# Mutating a minibinder against glucose-1-phosphate thymidylyltransferase

The target is glucose-1-phosphate thymidylyltransferase from Escherichia coli, possibly just one domain of the enzyme. The site is a surface of short strands and loops, with both hydrophobic and charged side chains.

Target sequence: MSDSVLCERVYLGAQVRTSNHRLDDDDIYVRTEKGSINTGCKKLGCYIGKRSKLGVQVIVLPGRQIKEDTIIGPKIIIERNLDKGKYILKQEVLHDKGK

Starting binder, 73 residues: QFAEYQRIIDELRRVARSSLSKARRLVRELLRRAGKDLEIRIAVRMVIAGILRQAGRSLPLPDDGDFPFIFNN

Every structure and outcome here is computed, and nothing has been measured. Each variant is compared with the parent, the best design so far. Mutated residues always belong to the binder, and the partners they touch belong to the target.

## F2E+E39R

Phe2 is in the binder's first helix and Glu39 in its third. The starting design has no reliable docking, so neither has known partners. Against the parent, the prediction comes out worse. The variant also fails to dock convincingly, leaving the loss unexplained.

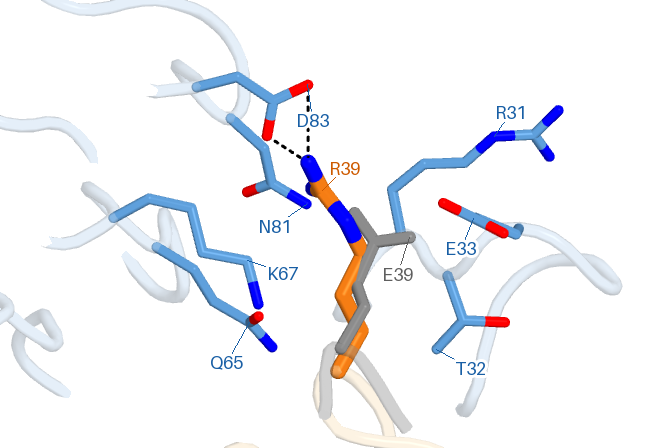
E39R near target Thr32, Gln65 and Lys67, with the old side chain gray, the new one orange and target residues blue. Here and below, any dashes link polar atoms that lie close in one sampled model; the text follows the consensus of the predictions, so the two can differ.

## Q54K

Gln54, in helix 3, likewise has no assignable contacts. The Q54K variant is predicted to bind about as well as the parent. The added positive charge leaves the placement uncertain.

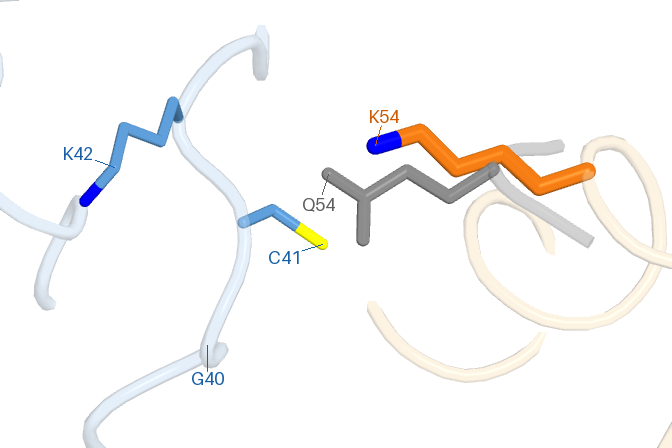
Q54K with target Gly40, Cys41 and Lys42.

## I42V

This mutation trims a methyl group from Ile42, another helix 3 residue without defined partners. I42V versus the parent: equivalent in the prediction. There is still no dependable interface to interpret.

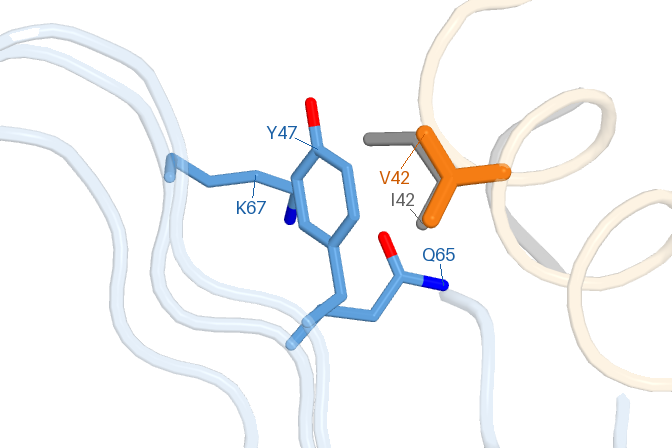
I42V with target Tyr47, Gln65 and Lys67.

## M46S

Met46, a helical turn further on and also without known contacts, becomes a small polar serine. The computed result is worse than the parent's. Lost hydrophobic surface may matter, but without a settled complex that is a guess.

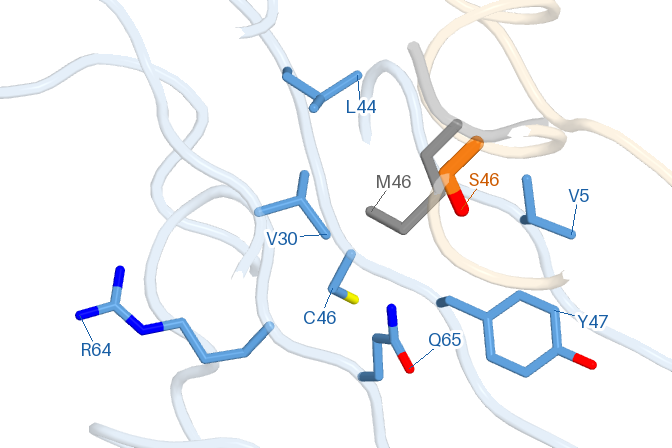
M46S with target Leu44, Cys46 and Tyr47 among its surroundings.

## G50M+N72T

Gly50 lies in helix 3 and Asn72 in the C-terminal strand, neither with established partners. This variant is predicted to be a far stronger binder, and it becomes the parent.

A well-defined complex now appears. Met50 rests against target Asp3, Cys41 and Leu44. Thr72 hydrogen-bonds to the backbone of Met1, Asp3 and Ser4, and pairs main chain to main chain with Ser4. Methionine adds packing surface and suits a helix better than glycine, while β-branched threonine suits a strand. Either or both could account for the gain.

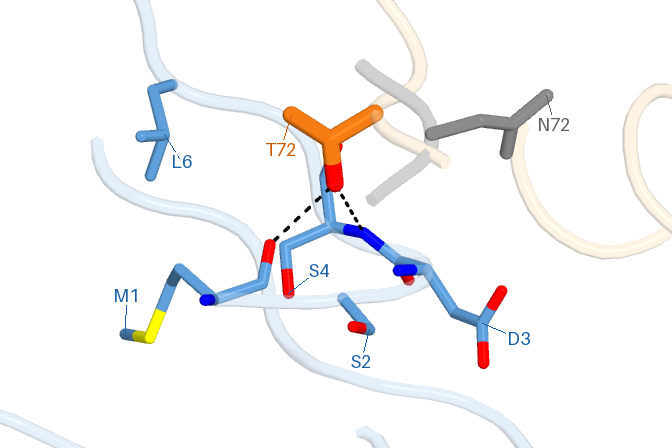
N72T beside the target segment from Met1 to Leu6.

## E39R+F71V

Binder Glu39 now touches Thr32, forms a salt bridge with Lys67, and hydrogen-bonds with Asn81, Gln65 and the Glu33 backbone. Phe71, in the strand, lies against Asp3, Ser4 and Leu44. E39R+F71V versus the parent: predicted weaker.

Arg39 finds a salt bridge with Asp83 but brings positive charge close to Lys67. Val71 only grazes Met1, and binder Phe69 loses target Val5. Repulsion and the missing aromatic ring are both plausible causes.

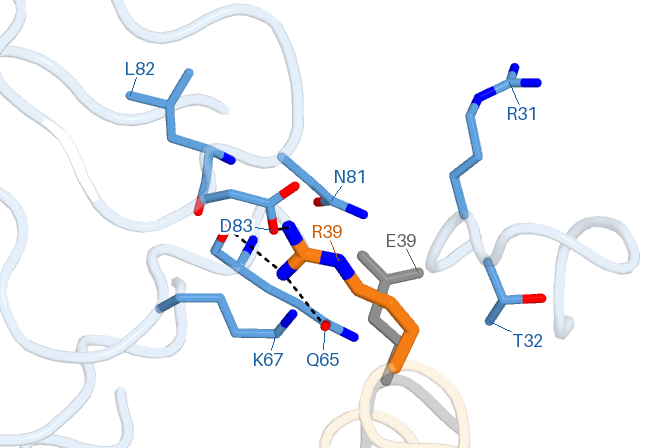
E39R with target Gln65, Lys67, Asn81 and Asp83 among its neighbors.

## F69N+F71E

Both phenylalanines of the strand become polar: Phe69, which covers Val5, and Phe71, which reaches Asp3, Ser4 and Leu44. The prediction is far worse than for the parent. Reliable docking disappears, probably because hydrophobic packing is removed, and perhaps because Glu71 would face the acidic Asp3.

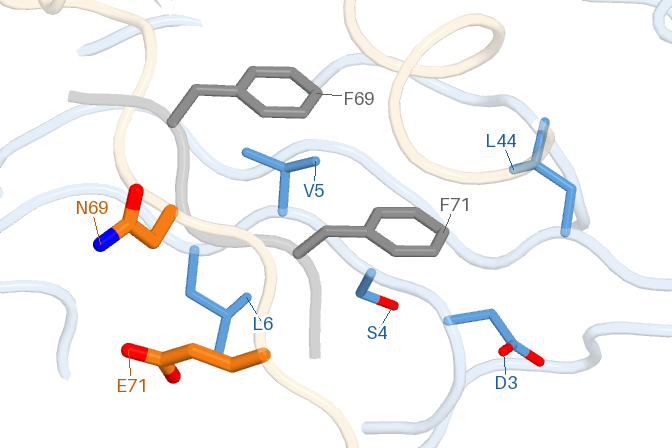
F69N+F71E with target Asp3, Ser4, Val5, Leu6 and Leu44.

## F2M

Binder Phe2 lies along target Lys34, Gly35, Ser36 and Ile37. The F2M variant is predicted to bind more strongly than the parent and is carried forward.

Met2 keeps all of these except Ser36. Binder Tyr5 and Ile9 now reach target Ile37, and binder Val47 reaches target Val30. The flexible side chain may let the helices settle closer to this hydrophobic patch.

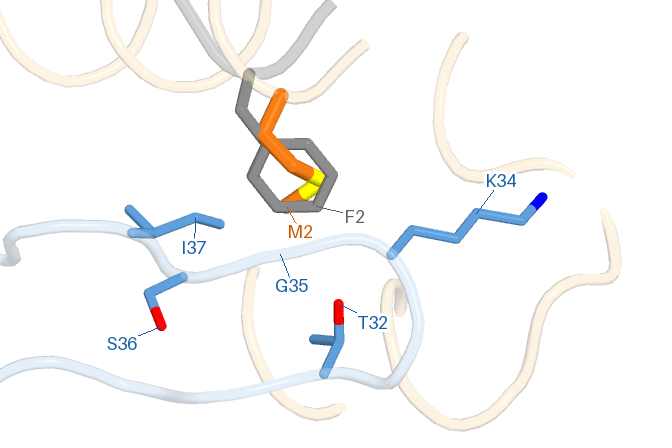
F2M with target Thr32, Lys34, Gly35, Ser36 and Ile37.

## R45L+V47I

In helix 3, Arg45 has no lasting target contact, while Val47 touches Val30 and Thr39. R45L+V47I versus the parent: stronger in the prediction, so both mutations are kept.

Ile47 extends to Ile37 as well, whereas Leu45 only brushes Val5 and Tyr47. Binder Ile70 gains a backbone hydrogen bond with target Leu6, and Phe71 gains target Val5. A few contacts lapse, including the salt bridge from binder Glu39 to Lys67. Fuller hydrophobic packing is a reasonable explanation, though neither mutation is tested alone.

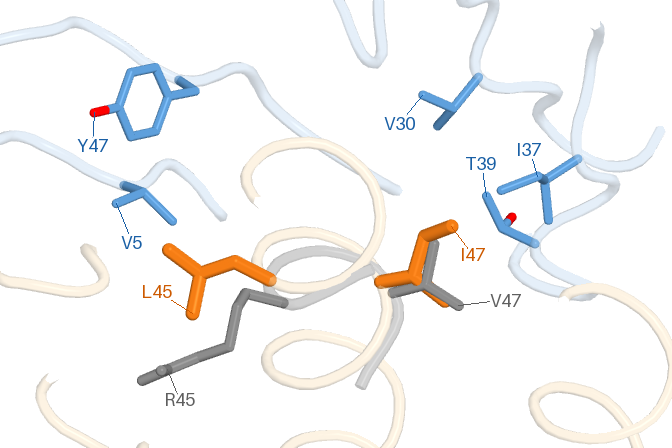
R45L+V47I with target Val5, Val30, Ile37, Thr39 and Tyr47.

## I40L+I70N

Ile40, in helix 3, leans on Thr32, and Ile70 pairs through its backbone with Leu6. The computed outcome is worse than the parent's.

Leu40 makes only glancing contact with Thr32, Lys34 and Ile37, while Asn70 keeps the backbone bond. The cost could come from leucine's different shape or asparagine's weaker preference for strands.

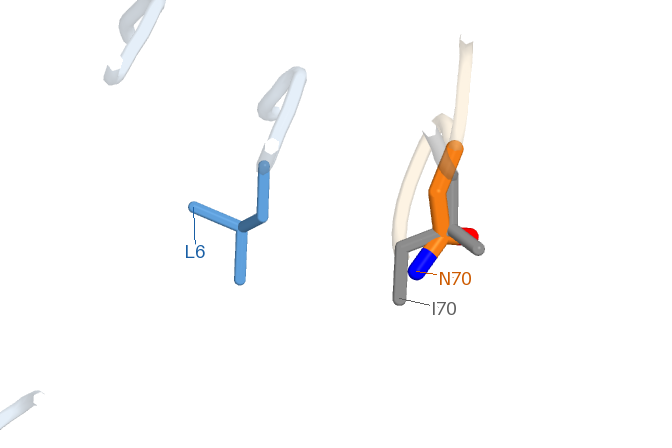
I70N beside target Leu6.

## R53K+T72N

Arg53, in helix 3, forms a salt bridge with Asp3. Thr72 bonds to the backbone of Met1, Asp3 and Ser4 and also touches Leu6. This variant is predicted to bind far more weakly than the parent.

Lys53 preserves the salt bridge. Asn72 retains main-chain pairing with Asp3 and Ser4 but loses threonine's side-chain hydrogen bonds and the Leu6 contact. Binder Ile70 also lets go of Leu6. That points toward position 72, without clearing R53K.

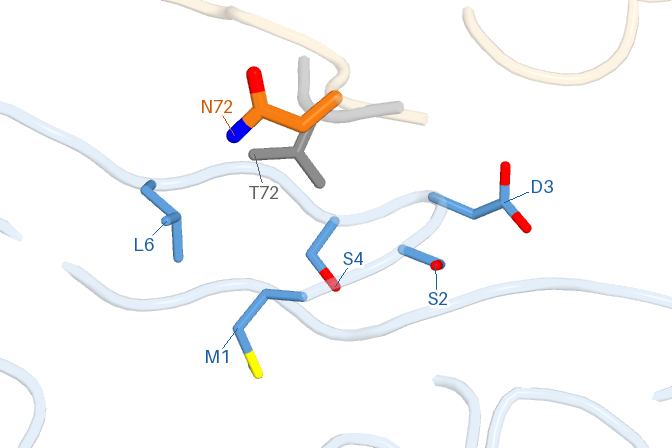
T72N with target Met1, Ser2, Asp3, Ser4 and Leu6.

## F69S+I70V

Phe69 now covers Val5 and Cys7, next to Ile70's backbone bond with Leu6. F69S+I70V versus the parent: predicted much weaker.

Ser69 holds no persistent contact, and Val70 merely skims Ser4, Val5 and Leu6. Since valine generally suits strands, I suspect the lost ring loosens this segment, though the two effects cannot be separated.

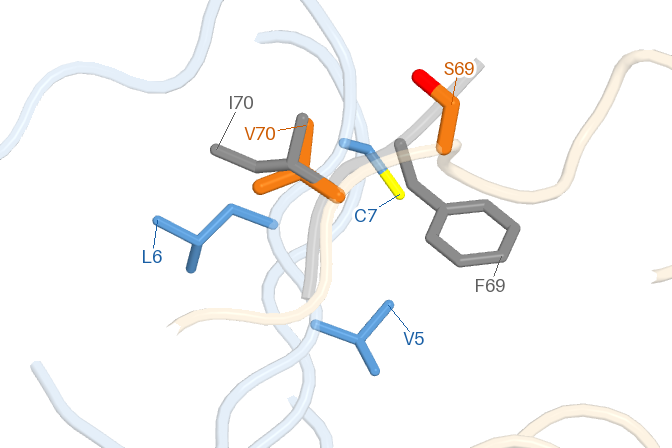
F69S+I70V with target Val5, Leu6 and Cys7.

## I9V

Ile9, in helix 1, sits against Ile37. The prediction comes out level with the parent, which stays. Val9 still reaches Ile37, and binder Tyr5 regains it, so the extra methyl group appears dispensable.

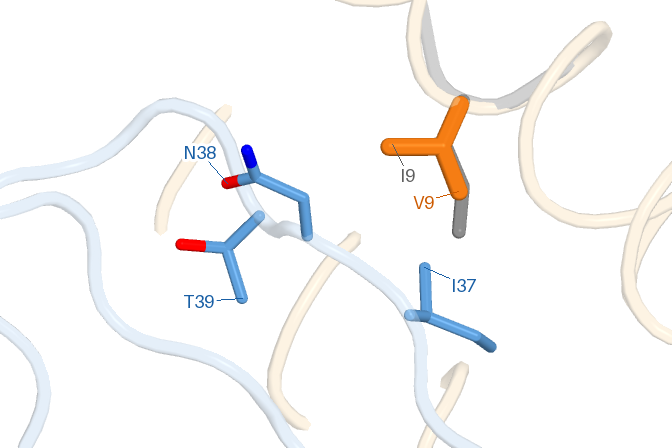
I9V with target Ile37, Asn38 and Thr39.

## M2S+E39D

Met2 contacts Lys34, Gly35 and Ile37. Glu39 touches Thr32 and hydrogen-bonds with Gln65, Asn81 and the Glu33 backbone. The M2S+E39D variant is predicted to be a weaker binder than the parent.

Ser2 hardly reaches the target, and binder Ile9 and Ile47 both lose target Ile37. Asp39 restores the Lys67 salt bridge but gives up the bonds to Glu33 and Asn81. Both replacements may simply be too short.

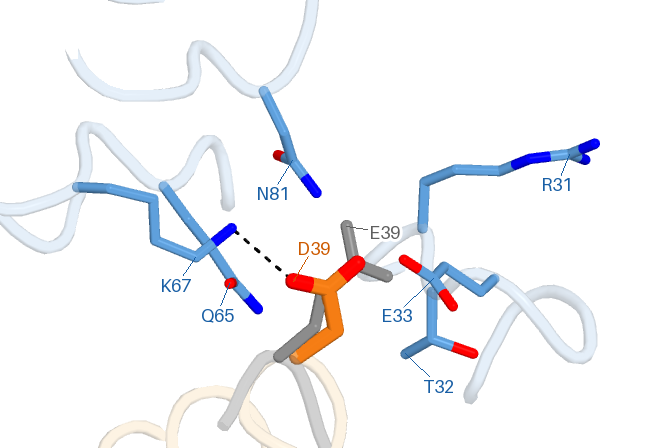
E39D with target Thr32, Glu33, Gln65, Lys67 and Asn81 among its neighbors.

## I40L+T72N

Here the mutated residues are Ile40, resting on Thr32, and Thr72, which grips the target's N-terminal backbone and touches Leu6. I40L+T72N versus the parent: far weaker in the prediction.

Leu40 again makes only faint contact, and Asn72 keeps just its backbone pairing with Asp3. Binder Phe69, Ile70 and Phe71 each lose contact with part of the target strand. I40L cost less when paired with I70N, and both T72N variants fall steeply, which suggests that threonine secures the strand.

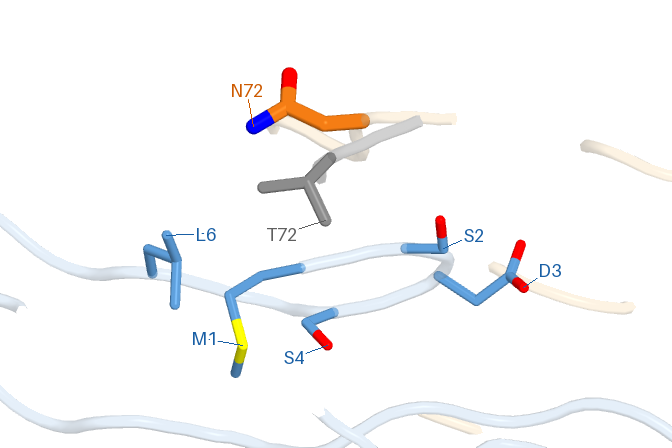
T72N alongside target residues Met1 through Ser4 and Leu6.

## P68A

Pro68, in the loop before the binder's strand, lightly touches Cys7 and Glu8. The computed result is worse than the parent's.

Ala68 packs against Glu8 and binder Phe67 gains target Tyr47, so the contacts do not explain the loss. Proline's rigidity may help position the strand.

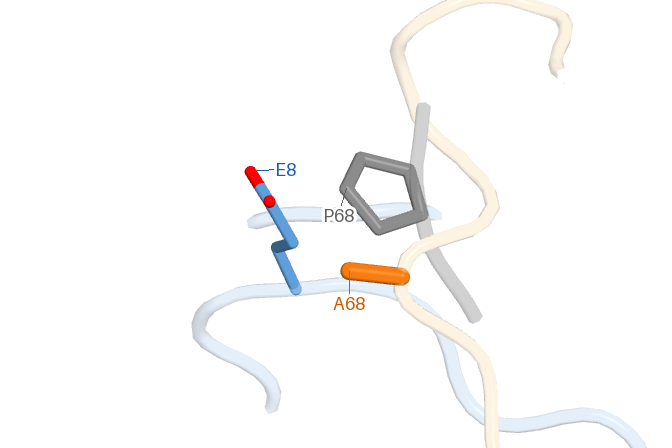
P68A beside target Glu8.

## M46T+I47Y

Met46 nestles among Leu44, Cys46, Tyr47 and Gly63, while Ile47 meets Val30, Ile37 and Thr39. This variant is predicted to bind far more weakly than the parent.

No convincing complex remains. Threonine probably cannot fill methionine's space, and tyrosine may be too bulky for isoleucine's.

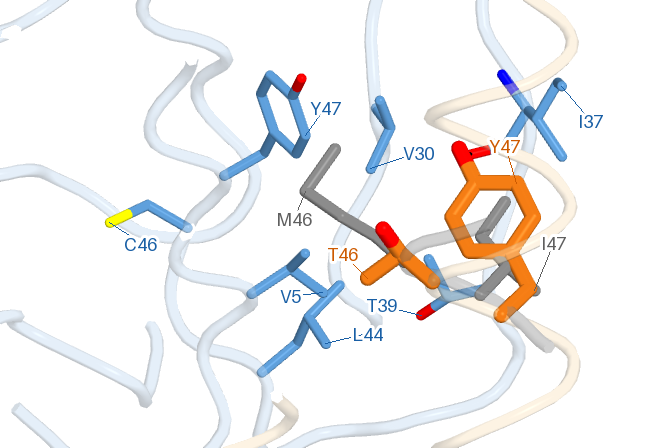
M46T+I47Y with target Val30, Ile37, Leu44, Cys46 and Tyr47 among the surrounding residues.

## What this target wants

The best design carries F2M+R45L+V47I+G50M+N72T. It has a confidently modelled interface and is predicted to bind far better than the start.

Final sequence: QMAEYQRIIDELRRVARSSLSKARRLVRELLRRAGKDLEIRIAVLMIIAMILRQAGRSLPLPDDGDFPFIFTN

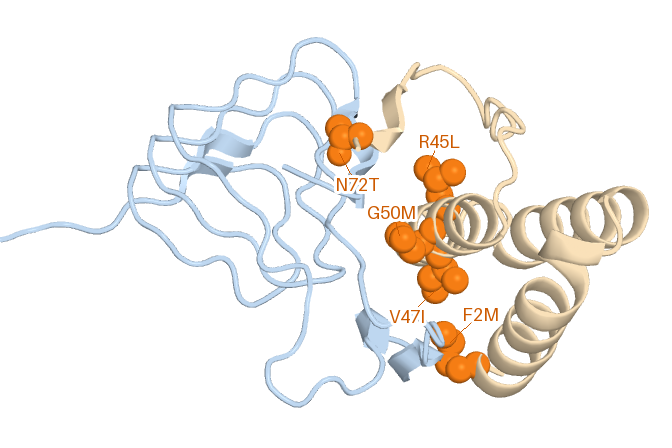
The whole final complex, with the target pale blue, the binder pale orange and side chains that differ from the start as orange spheres.

The predictions favor a binder strand paired with target Asp3 to Leu6. It is best served by aromatic rings at binder positions 69 and 71, isoleucine at 70 and threonine at 72, with Pro68 leading in.

On helix 3, they favor aliphatic side chains: Met46 and Met50 around target Leu44, Ile47 against Val30 and Ile37, and Ile40 against Thr32. Binder Glu39 supplies hydrogen bonds and Arg53 pairs with target Asp3. On helix 1, methionine is preferred at position 2, while isoleucine or valine serves at 9.

The changes to avoid are small or polar replacements at binder positions 2, 46, 69 and 71, asparagine at 72, alanine at 68, and probably tyrosine at 47 or arginine at 39. Most of these were tested in pairs, so their individual effects remain inferences.